Interviewer: We begin with an 89-residue minibinder against a DUF2591 domain-containing protein.

Target: MEDRELLELAAKASRQERSPAGDLWSNERGMLWNPLDDDGDALRLAIRLRLWLHVEEYSASARRAGGAWIGCEARLHGGIKAATRRAIVRAAAAIGKEM

Starting design: SKVSEAALDKVIAEFAKVKEEIKANGGRMTDAQLEQLKAALKKNIGMPDDEEELRDVVDSLRFMPGPITQAELIEQLGHFPLAAAAIAQ

Co-folded model of the target and the binder:
Amino acid sequence: MEDRELLELAAKASRQERSPAGDLWSNERGMLWNPLDDDGDALRLAIRLRLWLHVEEYSASARRAGGAWIGCEARLHGGIKAATRRAIVRAAAAIGKEM
Amino acid sequence: SKVSEAALDKVIAEFAKVKEEIKANGGRMTDAQLEQLKAALKKNIGMPDDEEELRDVVDSLRFMPGPITQAELIEQLGHFPLAAAAIAQ
Repeated sequence: MEDRELLELAAKASRQERSPAGDLWSNERGMLWNPLDDDGDALRLAIRLRLWLHVEEYSASARRAGGAWIGCEARLHGGIKAATRRAIVRAAAAIGKEM
Repeated sequence: SKVSEAALDKVIAEFAKVKEEIKANGGRMTDAQLEQLKAALKKNIGMPDDEEELRDVVDSLRFMPGPITQAELIEQLGHFPLAAAAIAQ
């Protein structure tokens, strides 16, 4: 799944704000919203959706209550921080896909 | 119907073993390990040979935290249509 599609589904799940130009927008940062790139956007996404999070040395995973665990390998995503953000976004996108 | 406790324990043990191998390999799962875990699901749970769902179940189970209990395994398999059908038989 392309990153743009992941972000759109995650935004759908969390009812993310948009700028007047239609861009996904972080009211908290006054900037474009991107939980794949920004730790704060990712953490707020996880909190809003009440995601469960599990972080190990080489992987991170996330799930919704009543959902399956979704994981990302650190080596495939530029390190454990990026893998953690991606696991959060993928779990959120799974919620958005069900909506 | 229900999957036997012995079948559940075999899946739990196989995933525990391969997860430690993956960790020892810097978090990398090899193609051989992936096939080994898919085979365990087919043999012990009776999952059909559906490549997409077998891969999705492997990915879900190998990223679960901690030792997996029988109840947790049943619950996680329940999120996948073909796996859920297999354990219901």

How does it sit?

Designer: All the structures and binding effects here are computed, not measured. The binder's third helix and the following loop lie against target strands and a loop. Binder F63 rests on target S59, G71, C72 and E73, while M64 and P65 cover target W69, with P65 also touching H54. Binder R62 and E75 form salt bridges with target E73 and R63, respectively. Binder H79 and F80 meet the target's G66–A68 loop, and binder R28 lies against target R75.

Interviewer: What does R28→D do?

Designer: It is predicted to weaken binding. In this binder loop, aspartate turns a like-charge pairing with target R75 into a salt bridge, and binder N25 gains a backbone hydrogen bond to R75. Those favorable-looking contacts don't explain the loss. The starting design remains the incumbent.

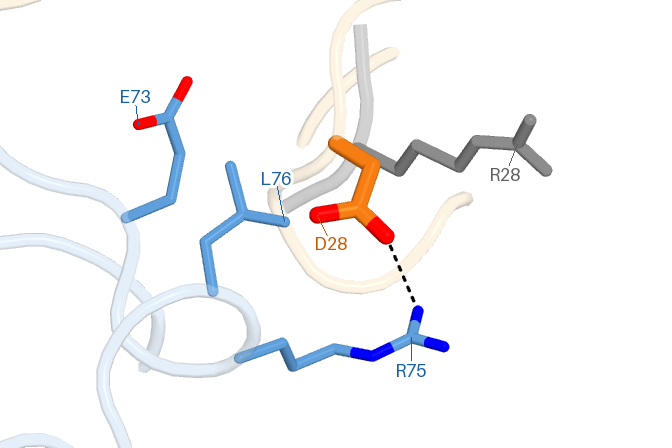
R28→D near target E73, R75 and L76, with the old side chain gray, the new one orange and target residues blue. Dashes in these pictures mark polar contacts in a single prediction; a bond that most other predictions lack is treated as absent in the text.

Interviewer: And R28→E/F63→H?

Designer: This mutant is also predicted to weaken binding. Glutamate touches target R75 without a salt bridge. Histidine hydrogen-bonds to target E73 but gives up phenylalanine's packing on S59, C72 and E73. That lost coverage may matter, though either replacement could be responsible.

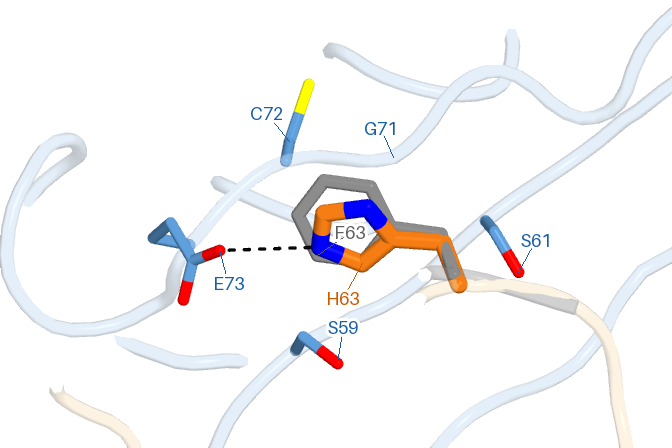
F63→H beside target S59, S61, G71, C72 and E73.

Interviewer: How does R62→E/F63→L/F80→R fare?

Designer: It is predicted to destabilize the complex severely, leaving no reliable bound arrangement. Binder position 62 becomes acidic where it paired with acidic target E73, and the rings that covered the target strands and A68 are gone. Their separate costs are unknown.

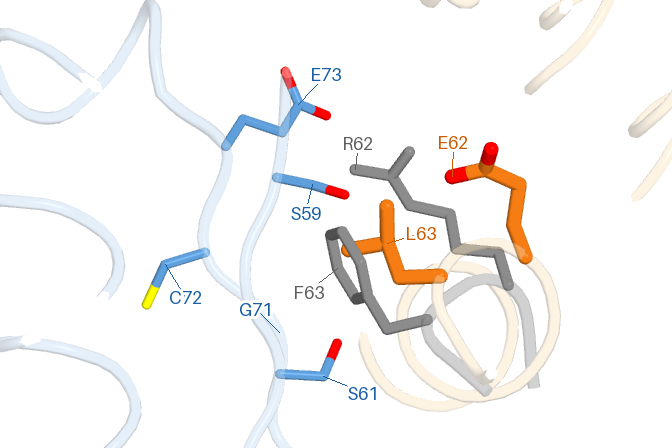
F63→L and R62→E near target S61, G71 and E73.

Interviewer: What about K19→R/K23→M, in the first helix?

Designer: The pair is predicted to strengthen binding and becomes the incumbent. Binder K23 only grazed target Y58, whereas methionine's nonpolar chain settles against it. Position 19 has no lasting target contact either way, and binder S60 loses its hydrogen bond to the target W69 backbone. The new packing may help, but neither replacement is isolated.

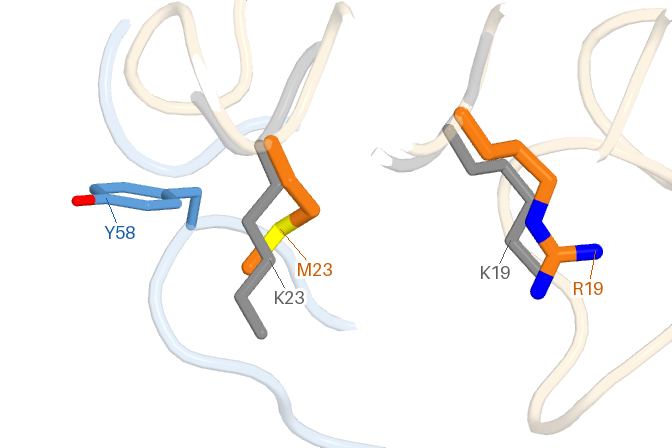
K23→M and K19→R, with target Y58.

Interviewer: Next, R62→I/E75→P?

Designer: Binding is predicted to weaken. The salt bridges to target E73 and R63 disappear, as does binder M23's packing on target Y58. Proline may also strain the fourth helix. New contacts elsewhere, including binder D56 pairing with target R90, apparently don't compensate.

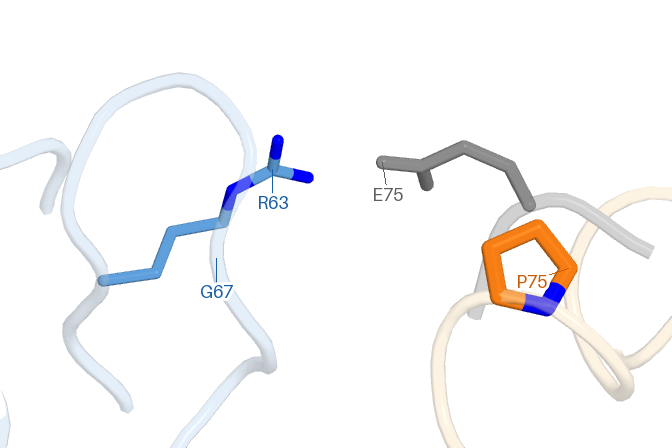
E75→P near target R63 and G67.

Interviewer: What happens with R28→Q/F63→N/M64→W?

Designer: They are predicted to destabilize the complex greatly, and the binder's placement becomes uncertain. Asparagine lacks the broad ring that covered target S59 and G71, and tryptophan might crowd target W69. Glutamine's effect beside target R75 can't be separated out.

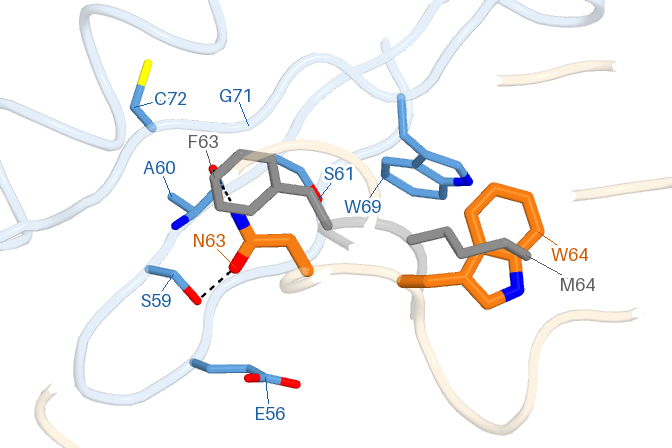
F63→N and M64→W near target S59, S61, W69 and G71.

Interviewer: And P65→L by itself?

Designer: That is predicted to weaken binding sharply, with no dependable binding geometry. Proline fitted against target H54 and W69. Leucine is hydrophobic too, so I infer that proline's compact shape or its restraint on the binder loop matters.

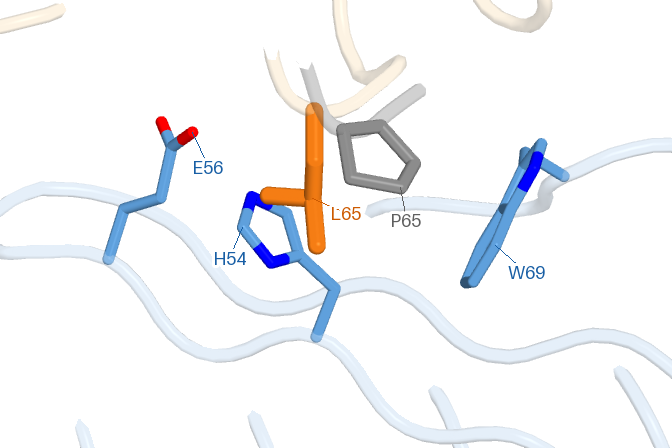
P65→L overlaid on the earlier design's pose, beside target H54, E56 and W69.

Interviewer: What comes of R62→G/F63→I/E75→Q?

Designer: A large predicted destabilization, with no clear docking position. The mutant removes the charges that paired with target E73 and R63, along with the ring over the strands. Glycine may also loosen the binder's third helix.

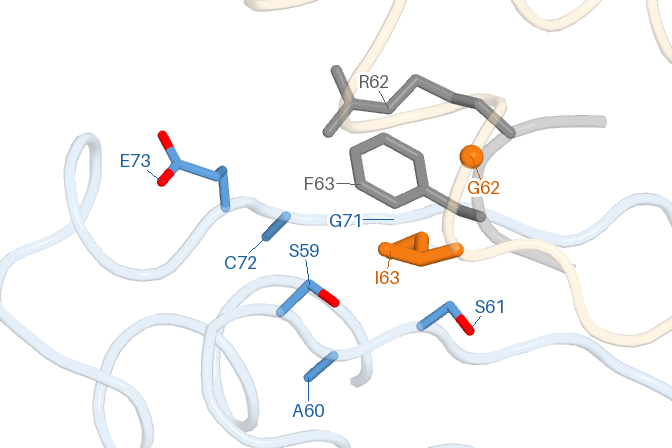
F63→I and R62→G near target S59, G71 and E73.

Interviewer: How about F63→Y/M64→A?

Designer: It is predicted to leave binding about unchanged, so the incumbent stays. Tyrosine keeps a ring on target S59 and G71, trading packing on E73 for S61, and alanine still reaches target W69. Binder S60 takes over from Q76 in hydrogen-bonding to the W69 backbone. Methionine's length seems dispensable, at least alongside tyrosine.

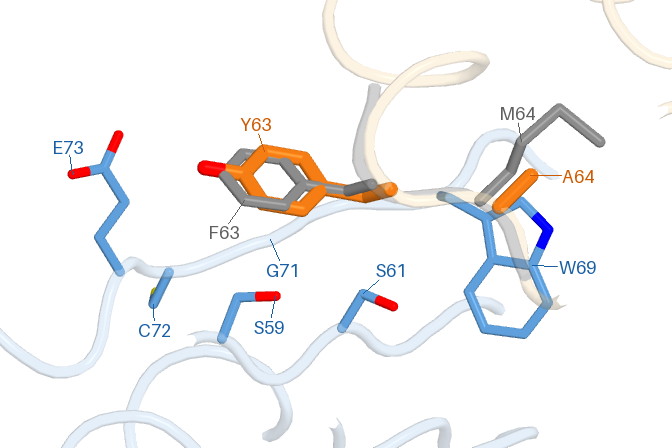
F63→Y and M64→A beside target S59, S61, W69 and G71.

Interviewer: What does R62→F do alone?

Designer: It is predicted to destabilize the complex badly, and no convincing pose emerges. Phenylalanine cannot supply the salt bridge to target E73. As the sole replacement, it suggests that arginine's long, positive side chain is important here.

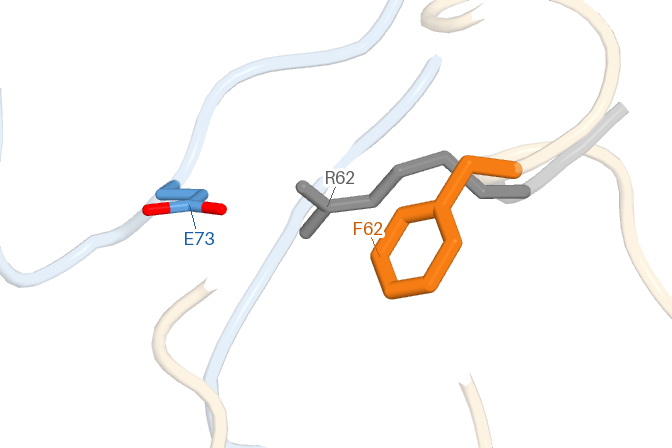
R62→F beside target E73.

Interviewer: And P65→Q/E75→T?

Designer: Binding is predicted to weaken greatly, and the arrangement is unresolved. A flexible, polar side chain replaces the proline on target H54 and W69, while threonine lacks the charge that paired with target R63. Either could contribute.

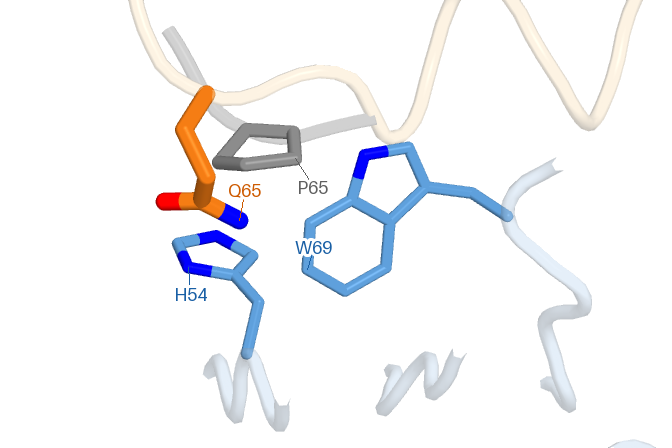
P65→Q near target H54 and W69.

Interviewer: What about a small residue, P65→S?

Designer: This too is predicted to weaken binding sharply, without a trustworthy pose. Since both serine and leucine fare poorly, excess bulk can't be the whole explanation. Proline's ring probably provides both the fit on target H54 and W69 and the loop's shape.

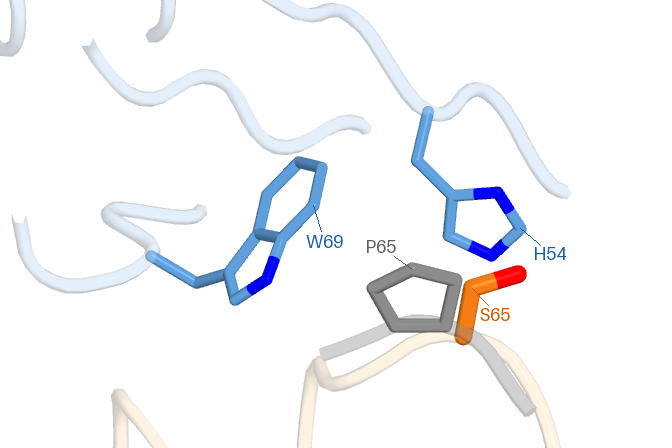
P65→S superimposed on the earlier design's pose, with target H54 and W69.

Interviewer: How does M23→I/P65→N/F80→V turn out?

Designer: The mutant is predicted to destabilize the complex severely, and can't be placed reliably. It alters the binder residues that lay on target Y58, H54, W69 and A68. Losing proline might suffice, judging by the single replacements there.

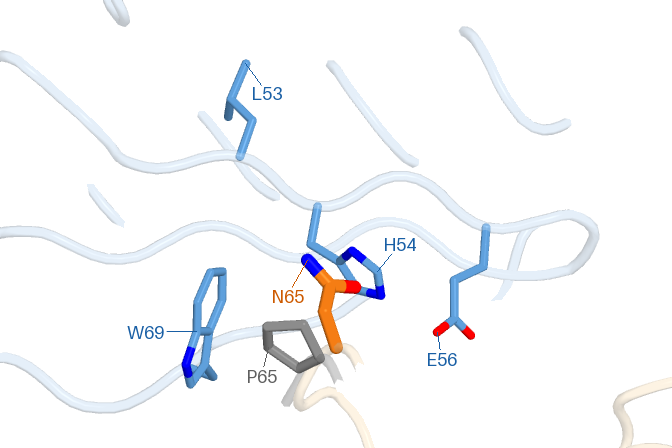
P65→N laid onto the earlier design's pose, near target H54, E56 and W69.

Interviewer: Back in the loop by target R75, what about R28→V?

Designer: It is predicted to strengthen binding and becomes the incumbent. Valine keeps the packing on target R75 without the like charge, and binder S60 regains its bond to the target W69 backbone. Aspartate also removed the repulsion yet fared worse, so a small nonpolar side chain seems to suit this spot better than either charge.

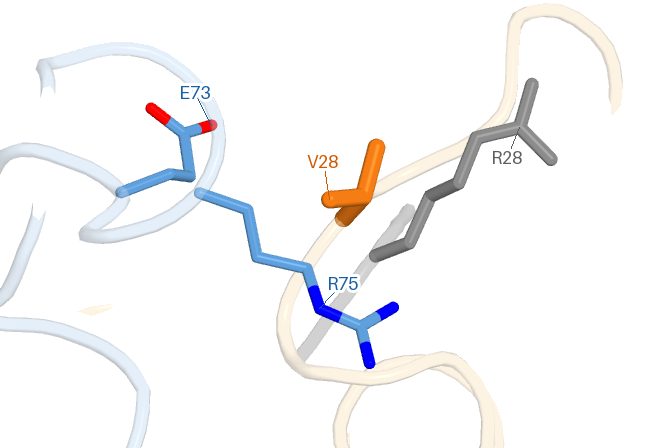
R28→V beside target E73 and R75.

Interviewer: And R62→K/E75→W?

Designer: That is predicted to weaken binding greatly. Lysine preserves the salt bridge to target E73. Tryptophan exchanges the one to target R63 for packing on R63, G66 and G67, and binder S60's hydrogen bond goes. Bulk may be a poor substitute for charge, but lysine could share the blame.

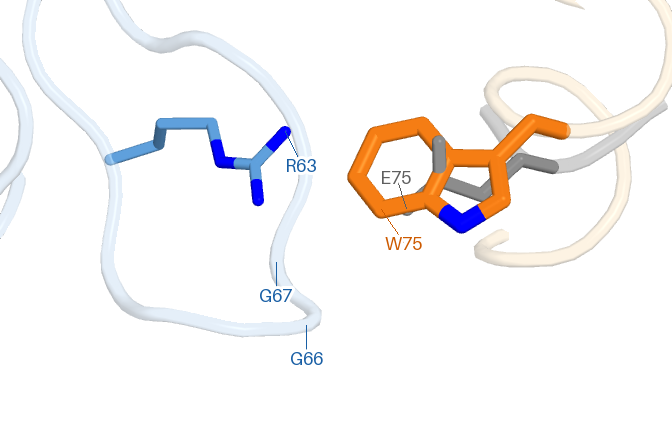
E75→W against target R63, G66 and G67.

Interviewer: What is the effect of F63→Q?

Designer: A large predicted destabilization, with the binder's position left in doubt. Phenylalanine spread across target S59, G71, C72 and E73. Glycine leaves a strand surface exposed, which plausibly suits a flat ring better than a flexible amide.

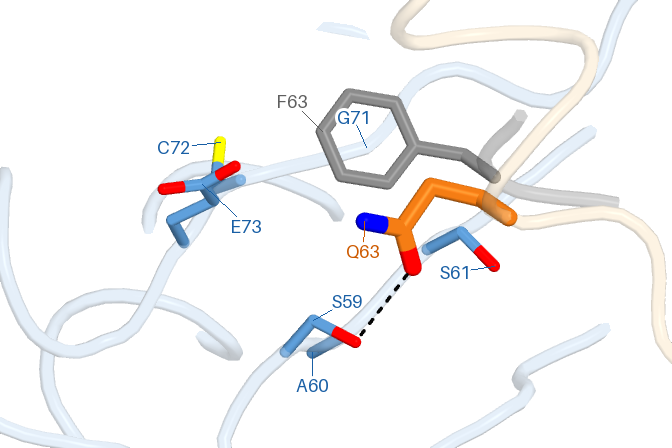
F63→Q near target S59, G71, C72 and E73.

Interviewer: Then R62→N/F63→W/E75→Q?

Designer: This mutant is predicted to weaken binding greatly. Tryptophan still covers target S59, G71 and E73, but neither amide holds a target contact, and binder M23 leaves target Y58. The missing salt bridges are a likely cause, so tryptophan's own effect remains unclear.

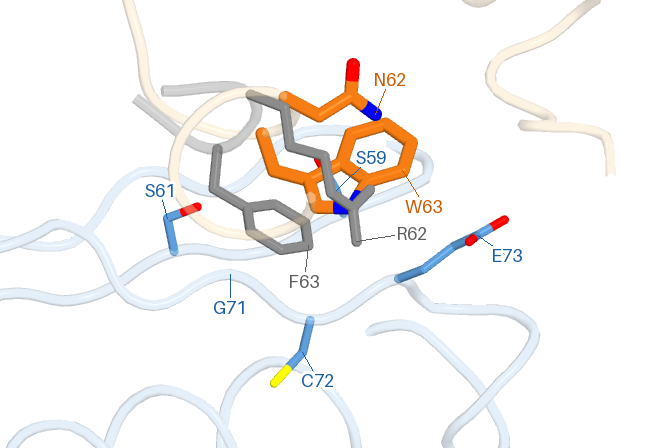
F63→W and R62→N near target S59, G71 and E73.

Interviewer: What about M23→K/N25→Q/H79→N?

Designer: It is predicted to strengthen binding, making it the incumbent. The restored lysine only skims target Y58, and position 25 still just brushes target R75. Asparagine keeps histidine's packing and backbone hydrogen bond at target G67, but drops G66 and A68. Binder F63 trades target C72 for S61, V28 leaves target R75, and binder E75 loses its salt bridge. These mostly reduced contacts don't explain the gain, and no single replacement can take credit.

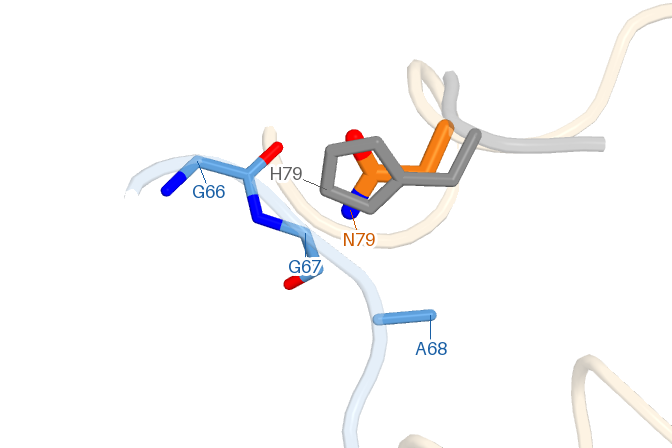
H79→N beside target G66, G67 and A68.

Interviewer: And G26→Q/Q76→M?

Designer: The pair is predicted to destabilize the complex. Both binder positions had little contact before. Now glutamine lies on target Y58 and R75, hydrogen-bonding to the latter, and methionine rests on target A68 and W69, while binder V28 loses its packing on target L76. Perhaps the loop needs glycine's flexibility, but the contacts don't settle it.

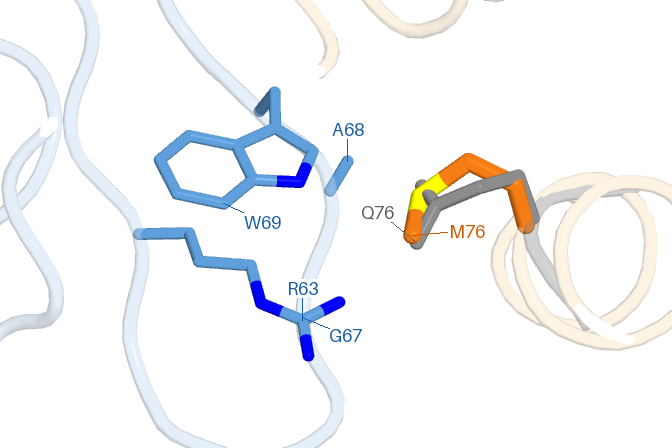
Q76→M near target R63, G67, A68 and W69.

Interviewer: Which design comes out best overall?

Designer: The one carrying K19→R/N25→Q/R28→V/H79→N, with position 23 back to lysine. It is predicted to bind far more strongly than the start, with a confidently modelled interface.

Final design: SKVSEAALDKVIAEFAKVREEIKAQGGVMTDAQLEQLKAALKKNIGMPDDEEELRDVVDSLRFMPGPITQAELIEQLGNFPLAAAAIAQ

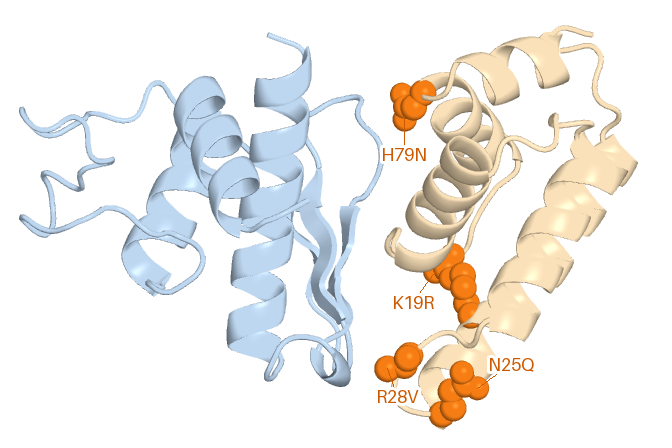
The final complex, with the target pale blue, the binder pale orange and side chains that differ from the start as orange spheres.

Interviewer: What does this target want from a binder?

Designer: The predictions favor an aromatic ring at binder position 63 over target S59, S61 and G71, arginine at 62 facing target E73, and proline at 65 against target H54 and W69. Single replacements at each are very costly. Around that core, binder S60 and N79 hydrogen-bond to the backbone of target W69 and G67, M64 rests on W69, and F80 on target A68. Tyrosine at 63 with alanine at 64 is tolerated.

At binder position 28, near target R75 and L76, they favor small, nonpolar valine over a charged residue. Glutamate at binder 75 is the cautious choice, although it is only ever replaced in combination and its salt bridge is absent from the best design. Avoid exchanging the proline, putting an amide at 63 or removing the positive charge at 62, and don't assume that an added salt bridge or extra packing improves predicted binding.